Notes on a minibinder against TsaB

The target was TsaB from Pseudomonadota, a protein involved in threonylcarbamoyladenosine biosynthesis on tRNA.

Target sequence: MNLLAFETSSQQGSVAIQVDGKVTEKFMRSSKQQTRDLLPLTKTLLTEAKIKLTDLDGITFGRGPGSFTGLRIAAAVAQGLSLASELPLFPVSSLAAIAQGAWRSNQIINALVCVDAYMGEVFWGRFCIQDGLAHATSEECLGSPETVSSASLDTWSAVGNGFLSYELVLEKLVLNAESKHADAYPYARDLLPQAMADLAEGLGQYPEAATPVYLRSESAWKR

Starting design: MEDKEFLKQLLKVFKQMKDHLPDLWVAKKNPDIPEEEREEYRKESRKIIEKLEKQIEKEIKKEEE

This is the structural model for those sequences.
């Protein structure tokens, strides 16, 4: 099974491909260059893997939460490619991708994921690895860093750049963590485990259903 | 993007998306949201799609070299 992956919800945007179990990944130069870099990086990955776009079984993308502009770029490219090639879409939580990456890199089973959402807030959630996949054990949240809680996690690690951006506010909470990984970002390669599971179950979506998740509702923005 | 013809098809798709997909994103998320907020979302989404169209045009030009 062959998947193309886009993750543009953070400043560490990337594109990845999985072909016959082999994962390769390339990073965008900056969050400001995502519209310029995303398609050329895709072409490079396909060329290096010696496959055509039509040899893919689907496209996964980080559906957020995260950067408004970044999420729309990934969704637009994924949906455009889907419409042009009839490939199914596999949207994956960007917070789940961070937890998945922490499992891949450091074997972290229980992650309290916290991402700087700017404007004095964080995106956050609690994740547990089950059968190699990151599962949310609570709803994904947007709120002030003071609201971040490990309540449902037993032994856990602090993961994501929210623990750097709000280090002083989160200091006491982090004292209870097994470890701290503030340089963890959502990467395109870490979308692939969930997307492969969804592909195997026939859970592909087409553009009308595969929309980004913002968490800052338009109603909240009005107030 | 294996060849120029696929990129031309992709450009055609993005031109069609510019007017339709932003509306779909707004309507599916928050159908009760005031129209002035929906229009800002549509406008921003159209700008993103237009930037992608321009990048696809640049990729088509590169394929000729």
């Amino acid at each position: 099974m062959n998947l193309l992956a886009f993750e543009t919800s953070s400043q560490q945007g990337s594109v990845a491909i999985q072909v016959d179990g082999k994962v390769t990944e390339k990073f965008m130069r900056s969050s400001k260059q995502q519209t310029r870099d995303l398609l050329p990086l895709t072409k490079t990955l396909l060329t290096e893997a010696k496959i055509k776009l039509t040899d893919l079984d689907g496209i996964t993308f980080g559906r957020g939460p995260g950067s408004f502009t970044g999420l729309r770029i990934a969704a637009a490219v994924a949906q455009g490619l889907s419409l042009a090639s009839e490939l199914p879409l596999f949207p994956v939580s960007s917070l789940a991708a961070i937890a998945q990456g922490a499992w891949r890199s450091n074997q972290i089973i229980n992650a309290l994921v916290c991402v700087d959402a700017y404007m004095g807030e964080v995106f956050w959630g609690r994740f547990c690895i089950q059968d190699g996949l990151a599962h949310a054990t609570s709803e994904e949240c947007l709120g002030s860093p003071e609201t971040v809680s490990s309540a449902s996690l037993d032994t856990w690690s602090a993961v994501g750049n929210g623990f750097l951006s709000y280090e002083l506010v989160l200091e006491k909470l982090v004292l209870n963590a097994e470890s701290k990984h503030a340089d963890a970002y959502p990467y395109a390669r870490d979308l692939l485990p969930q997307a492969m599971a969804d592909l195997a179950e026939g859970l592909g979506q087409y553009p009308e259903a595969a929309t980004p998740v913002y968490l800052r509702s338009e109603s909240a923005w009005k107030r | 993007m294996e060849d120029k013809e696929f990129l031309k098809q992709l450009l055609k798709v993005f031109k069609q998306m510019k007017d339709h997909l932003p509306d779909l994103w707004v309507a599916k998320k928050n159908p009760d949201i005031p129209e002035e907020e929906r229009e800002e979302y549509r406008k921003e989404s159209r700008k993103i799609i237009e930037k992608l169209e321009k990048q696809i045009e640049k990729e088509i030009k590169k394929e000729e070299e």

The starting design had 65 residues, forming two helices joined by a loop. Its first helix laid Phe6, Leu10, Val13, Phe14 and Met17 along a largely nonpolar helical surface of the target around Ala76, Gly80, Leu81, Leu83 and Ala84, while binder Trp25 hydrogen-bonded to target Gln79. The second helix ran past target Arg72, Ile73, Thr35 and Leu39, with salt bridges from binder Glu44 to target Arg72 and from binder Glu63 to target Lys43. All structures and binding effects described here were computed, not measured. A script chose the edits, applying each set to the current lead.

Mutant 1. The edit was Y41F in the second helix, where binder Tyr41 had rested against target Arg72, Tyr214 and Glu218. With Y41F, the binder was predicted to grip the target better. Phe41 stayed against Arg72 and Tyr214, left Glu218 and gained a backbone hydrogen bond to Arg72, as binder Ser45 also began hydrogen-bonding to that arginine. Removing the hydroxyl probably let the ring settle without a polar group to accommodate. This mutant became the current lead.

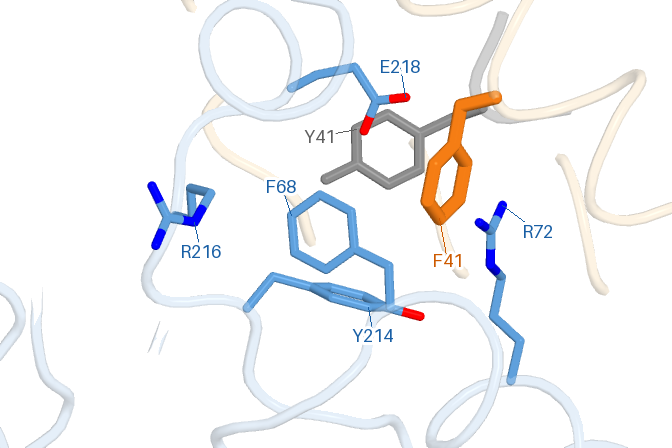
Y41F near target Phe68, Arg72, Tyr214, Arg216 and Glu218, with the old side chain in gray, the new one in orange and target residues in blue. These views use one predicted model apiece and draw its polar contacts as dashes; some don't hold up in repeat predictions, and the text doesn't count them.

Mutant 2. E36M, E59D and E63Q all fell in the second helix. Binder Glu36 had no stable partner, Glu59 grazed target Pro40 and Lys43, and Glu63 formed a salt bridge with Lys43. Introducing these edits lowered predicted binding sharply. Met36 found no partner, Asp59 only brushed Pro40, and Gln63 only brushed Lys43. Shortening one acid and neutralizing another may have weakened the attraction to the lysine, though neither edit was tested alone. The lead was unchanged.

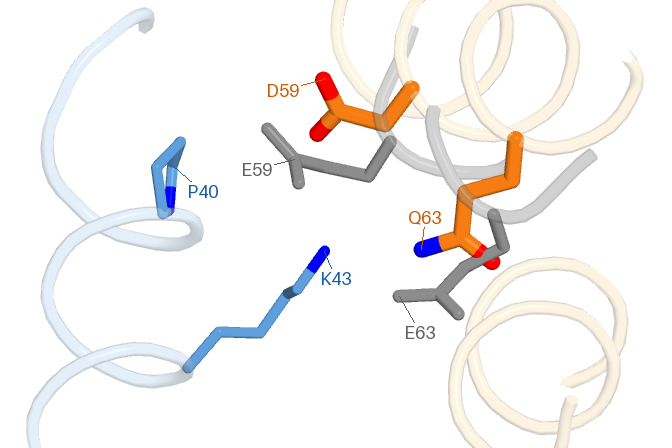
E59D and E63Q beside target Pro40 and Lys43.

Mutant 3. This combined F6Y, L52I and E59D. Binder Phe6 had lain against target Leu53, Leu81, Ala84 and Ser85, Leu52 against Thr35 and Val77, and Glu59 lightly against Pro40 and Lys43. The three edits severely compromised predicted affinity. Tyr6 hydrogen-bonded to Ser85 but left Ala84, Ile52 kept the same partners, and Asp59 grazed Leu39 and Pro40. Binder Glu44 also lost its salt bridge to target Arg72. A hydroxyl in a nonpolar patch, a beta-branched helix residue and a shorter acid were all plausible costs. The mutant was dropped.

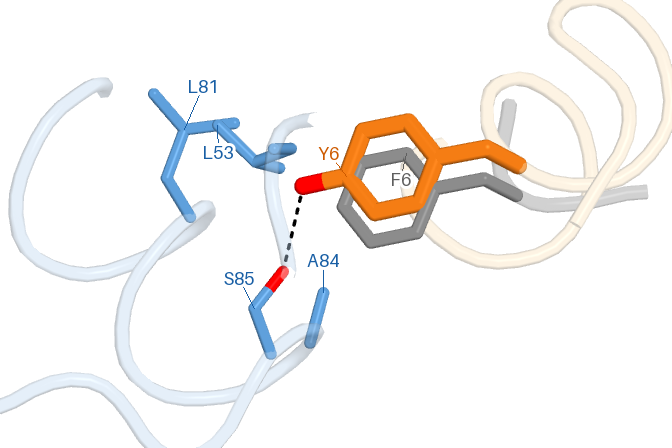
F6Y among target Leu53, Leu81, Ala84 and Ser85.

Mutant 4. The edits were E37L, F41Y and L52I. Binder Glu37 had hydrogen-bonded to the backbone of target Ser219, Phe41 had engaged Arg72 and Tyr214, and Leu52 had touched Thr35 and Val77. With these edits, the modelled grip was worse. Leu37 lay against Glu218, Tyr41 traded its partners for Phe68 and Trp221, and Ile52 retained only Val77. Restoring the tyrosine undid the edit of mutant 1 and probably explained some of the loss. The lead stayed as it was.

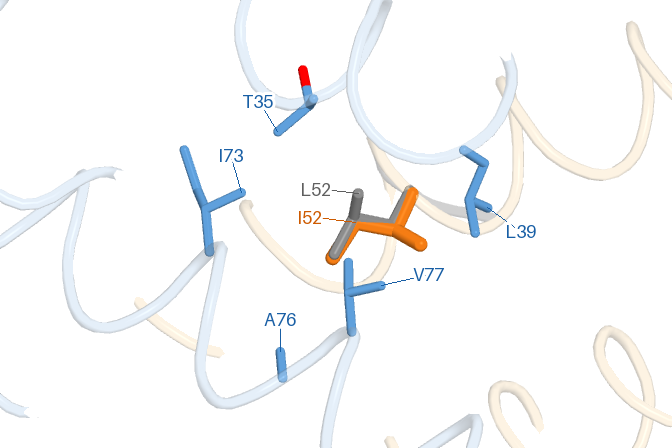
L52I with target Thr35, Leu39, Ile73, Ala76 and Val77.

Mutant 5. K29M and I33Y altered the binder's loop, and K51E its second helix. Lys29 had touched target Tyr214, Ile33 target Glu218, and Lys51 target Thr35. Introducing the three raised predicted binding. Met29 made no lasting contact, but Tyr33 hydrogen-bonded to the backbone of Arg216 and rested on Ser217. Glu51 kept Thr35 and formed a salt bridge with Arg36. Anchoring the target's loop and replacing a positive charge near an arginine could each have helped. All three edits passed into the new lead.

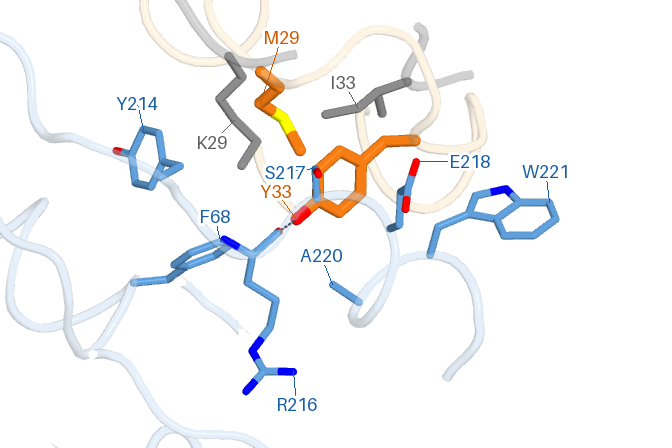
I33Y and K29M near target Phe68, Tyr214, Arg216, Ser217, Glu218 and Trp221.

Mutant 6. This carried E2V, Q55E and I56Y. Binder Glu2, at the start of the first helix, had touched target Lys52, while Gln55 and Ile56 in the second had touched Arg36 and Leu39. The edits compromised computed affinity. Val2 moved to Lys43, Glu55 and Tyr56 kept the old partners, and binder Met1 gained backbone hydrogen bonds to target Ile51 and Leu53. Binder Glu51 lost its bridge to Arg36, but the contacts gave no clear explanation overall. The edits were not kept.

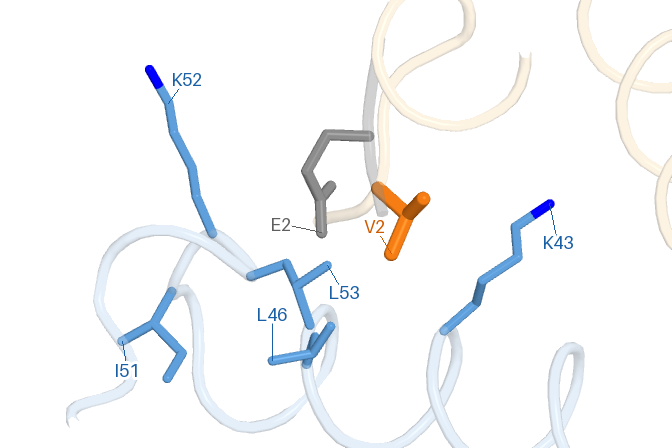
E2V near target Lys43, Leu46, Ile51, Lys52 and Leu53.

Mutant 7. The sole edit was L52F in the second helix, where binder Leu52 had touched target Thr35 and Val77. With L52F, the binder was predicted to hold the target better. Phe52 kept those partners and also reached Leu38, Leu39, Ile73 and Ala76. The ring apparently filled a hydrophobic pocket between target helices that the smaller leucine and isoleucine only partly occupied. The gain came even though binder Glu51 lost its salt bridge to target Arg36. This became the current lead.

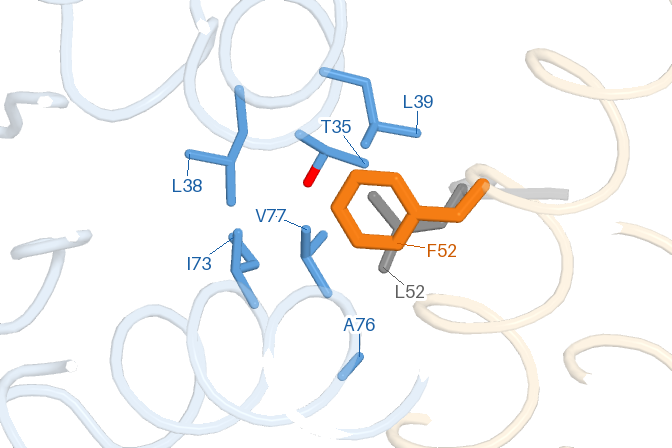
L52F among target Thr35, Leu38, Leu39, Ile73, Ala76 and Val77.

Mutant 8. The edits were Q9Y, S45T and E63L. Binder Gln9 had touched target Ala84 and hydrogen-bonded to its backbone, Ser45 had hydrogen-bonded to Arg72, and Glu63 by now only grazed Lys43. Introducing them left predicted binding about the same. Tyr9 lay on Ala84 without the hydrogen bond, Thr45 kept the bond to Arg72, and Leu63 had no stable partner. The effects may have been small or may have cancelled. The lead was retained.

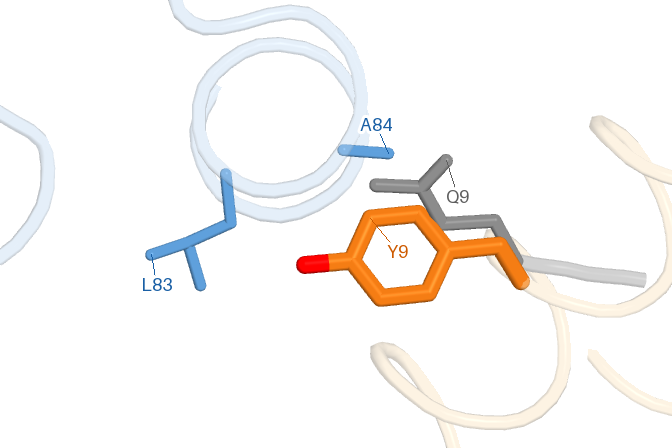
Q9Y beside target Leu83 and Ala84.

Mutant 9. D3E, Q9Y and H20W all lay in the first helix. Binder Asp3 and His20 had no lasting contacts, and Gln9 met target Ala84 as before. The combination boosted predicted affinity. Glu3 formed a salt bridge with target Lys43, Tyr9 rested on Ala84, and Trp20 reached Leu83. The longer acid and the added aromatic cover over nonpolar surface both made chemical sense, but no edit could be credited individually. All three entered the current lead.

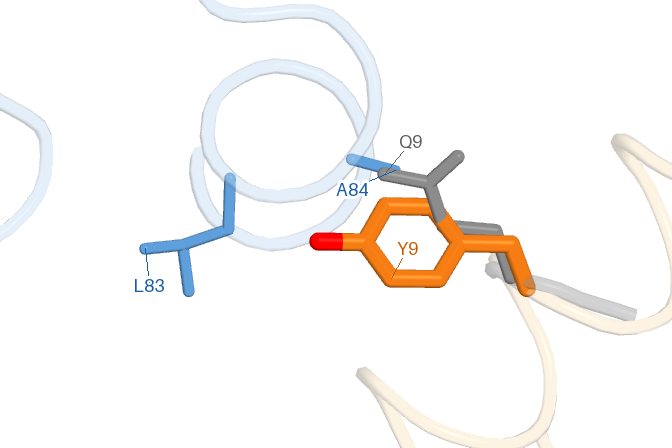
Q9Y with target Leu83 and Ala84.

Mutant 10. K58E reversed a charge in the second helix, at a binder lysine with no stable target contact. With K58E, the modelled grip was about the same. Glu58 had no partner either, which probably explained the indifference. Binder Glu3 lost its bridge to target Lys43, while binder Glu59 came against that lysine. The edit was not carried forward.

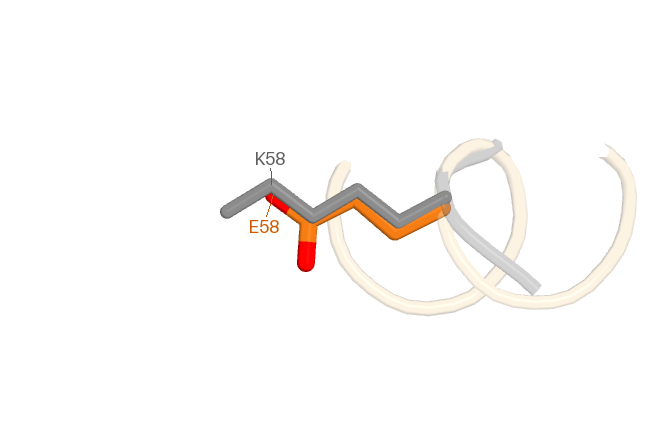
K58E, with no target residue close enough to be drawn.

Mutant 11. The edit was E37V, early in the second helix, where binder Glu37 had hydrogen-bonded to target Ser219 and touched Trp221. Introducing E37V left predicted binding essentially intact. Val37 made no lasting contact, suggesting that the glutamate's interactions contributed little. Exposed hydrogen bonds often gain little over bonds to water. The lead did not change.

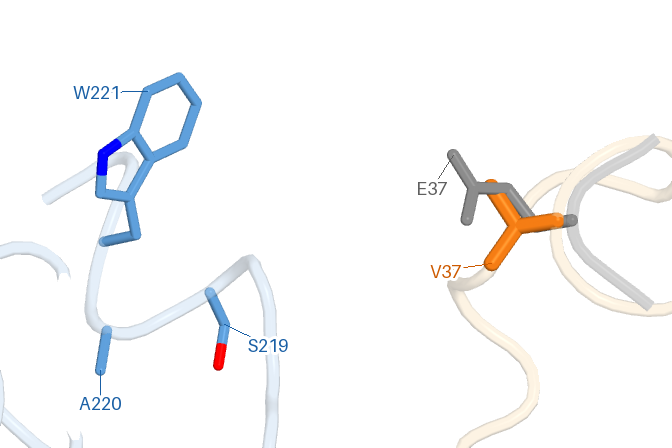
E37V near target Ser219, Ala220 and Trp221.

Mutant 12. This combined E2Q, F6Y and Q55N. Binder Glu2 now had no stable partner, Phe6 lay on target Leu53 and Ala84, and Gln55 hydrogen-bonded to the backbone of Thr35. The edits compromised predicted affinity. Gln2 remained free, Tyr6 kept the same partners, and Asn55 kept the hydrogen bond while adding Arg36. Elsewhere, binder Phe52 lost target Leu39 and binder Glu59 lost a salt bridge to Lys43. F6Y had again appeared in a poorer mutant, hinting that its hydroxyl suited the patch badly, though it was never isolated. The mutant was set aside.

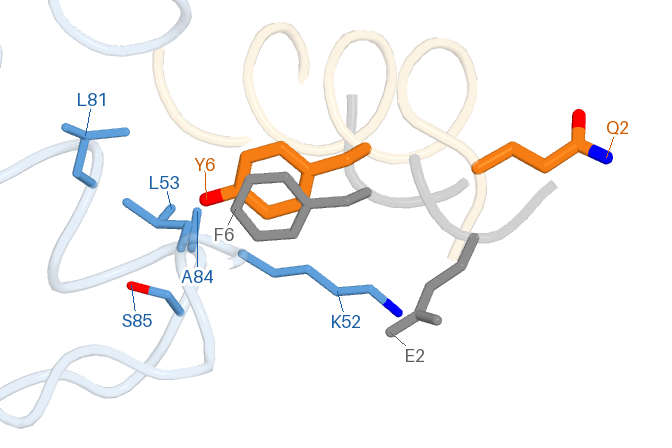
F6Y and E2Q near target Lys52, Leu53, Leu81, Ala84 and Ser85.

Mutant 13. The edits were L10R, Y33W and E63R. Binder Leu10 had rested on target Leu81, and Glu63 had grazed Lys43. Tyr33 had hydrogen-bonded to the backbone of target Arg216 and Glu218 and lain against Glu218 and Ser219. With these edits, the predicted grip was far worse. No reliable pose emerged, so new contacts could not be read. Burying arginine in the nonpolar face was a likely cause, though losing the tyrosine hydroxyl or placing a positive charge near Lys43 could have contributed. The lead was kept.

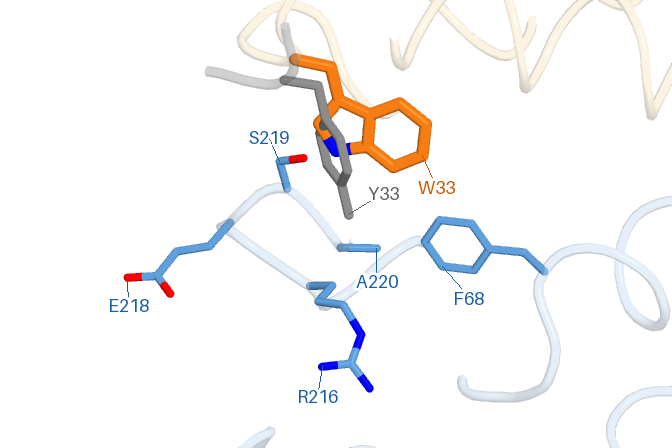
Y33W, laid onto the earlier design's pose, near target Phe68, Arg216, Glu218, Ser219 and Ala220.

Mutant 14. This carried P34Y, E37H and S45D. Binder Pro34 in the loop had brushed target Ser219, Glu37 had engaged Ser219 and Trp221, and Ser45 had hydrogen-bonded to Arg72. Introducing them lowered computed binding greatly. The pose shifted, Tyr34 and His37 found no stable partners, and binder Trp20 left target Leu83. Asp45 formed a salt bridge with Arg72, which did not rescue the mutant. Since position 37 had tolerated valine, losing the loop proline or crowding position 45 seemed likelier causes. None of the edits was kept.

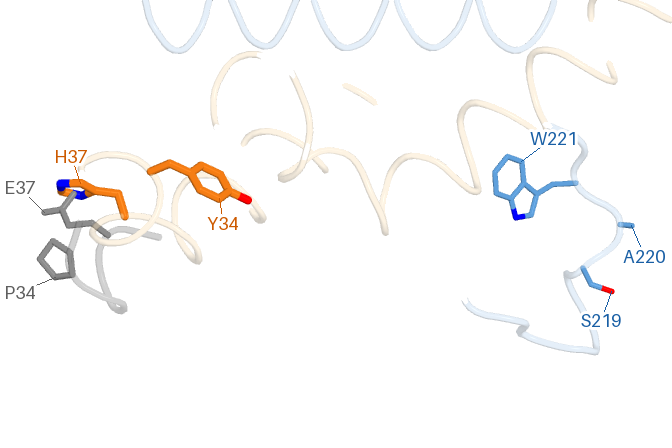
E37H and P34Y near target Ser219, Ala220 and Trp221.

Mutant 15. S45T was tested alone, at the binder serine that hydrogen-bonded to target Arg72. The edit compromised predicted affinity. Thr45 preserved the bond, but packing in the first helix rearranged: binder Phe14 left target Ala76, Leu21 moved from Gln79 to Ala76, and Leu24 left Thr211. The extra methyl group may have crowded a tight site, a cost that other edits could have masked in mutant 8. Serine was retained.

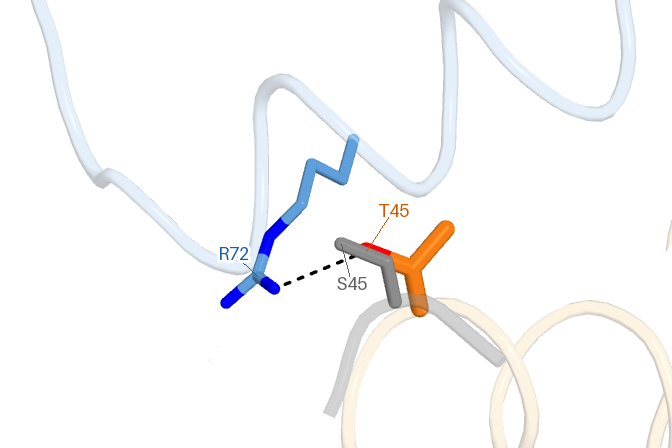
S45T beside target Arg72.

Mutant 16. The edits were M17H, K28I and S45G. Binder Met17 had covered target Gly80 and Leu83, Lys28 had touched Thr211, and Ser45 had bonded to Arg72. With these edits, the binder was predicted to grip less well. His17 kept only Leu83, Ile28 stayed on Thr211, and Gly45 hardly reached Arg72. Binder Trp20 also left Leu83. A polar ring on nonpolar surface and a helix-weakening glycine with no hydroxyl were both plausible costs. The lead remained.

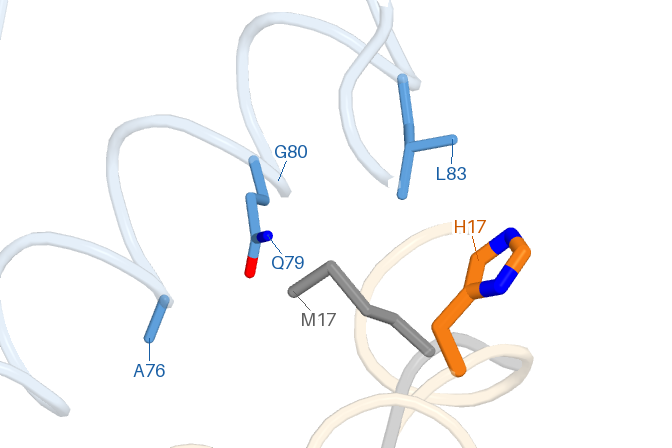
M17H near target Ala76, Gln79, Gly80 and Leu83.

Mutant 17. The edit was L21H in the first helix, where binder Leu21 had lain against target Gln79. Introducing L21H lowered predicted binding. His21 only brushed Gln79, and its neighbours loosened, with binder Trp20 leaving target Leu83 and Leu24 leaving Glu208 and Thr211. Leucine probably supported this stretch of packing in a way the more polar histidine could not. The edit was discarded.

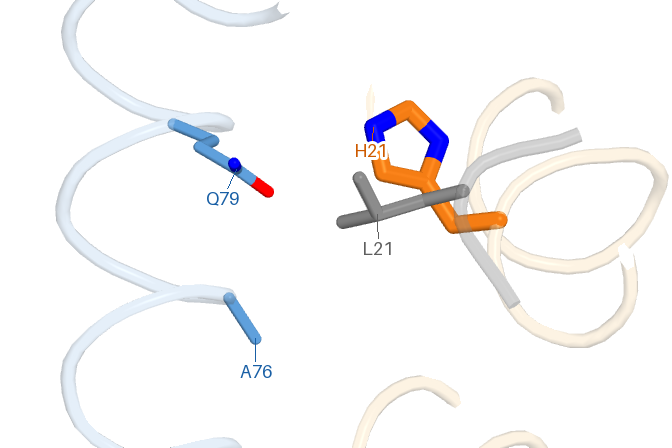
L21H beside target Ala76 and Gln79.

The best design overall was mutant 9, carrying D3E, Q9Y, H20W, K29M, I33Y, Y41F, K51E and L52F. It was predicted to bind far better than the starting design, and its interface was modelled with confidence.

Final design: MEEKEFLKYLLKVFKQMKDWLPDLWVAKMNPDYPEEEREEFRKESRKIIEEFEKQIEKEIKKEEE

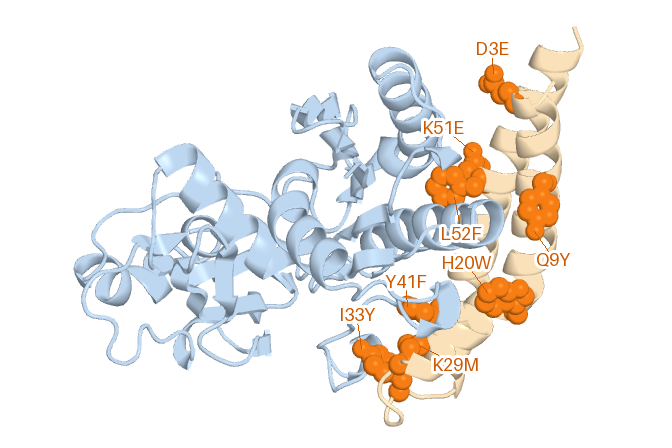
The final complex, with the target in pale blue, the binder in pale orange and side chains that differ from the start as orange spheres.

The predictions favored a nonpolar first-helix face along the target surface from Ala76 to Ala84, supplied by binder Phe6, Leu10, Val13, Phe14, Met17 and Leu21. Binder Tyr9 and Trp20 extended that face, and Trp25 hydrogen-bonded to target Gln79. The clearest preferences, each isolated by a single edit, were phenylalanine at binder position 52 for the pocket around target Leu38, Leu39, Ile73 and Val77, phenylalanine over tyrosine at 41, serine over threonine at 45, and leucine over histidine at 21.

Around this core, the favored design held target Arg72 with binder Glu44 and Ser45, met target Lys43 with Glu3 and Glu59, and bonded to the backbone of the target's loop through Tyr33. Binder positions 37 and 58 tolerated valine and glutamate, respectively. The predictions argued against charged or polar replacements in the nonpolar face and against replacing Ser45. On the weaker evidence of combined edits, they also disfavored tyrosine at binder position 6, isoleucine at 52, aspartate at 59 and loss of Pro34. A new salt bridge or hydrogen bond did not by itself signal better predicted binding.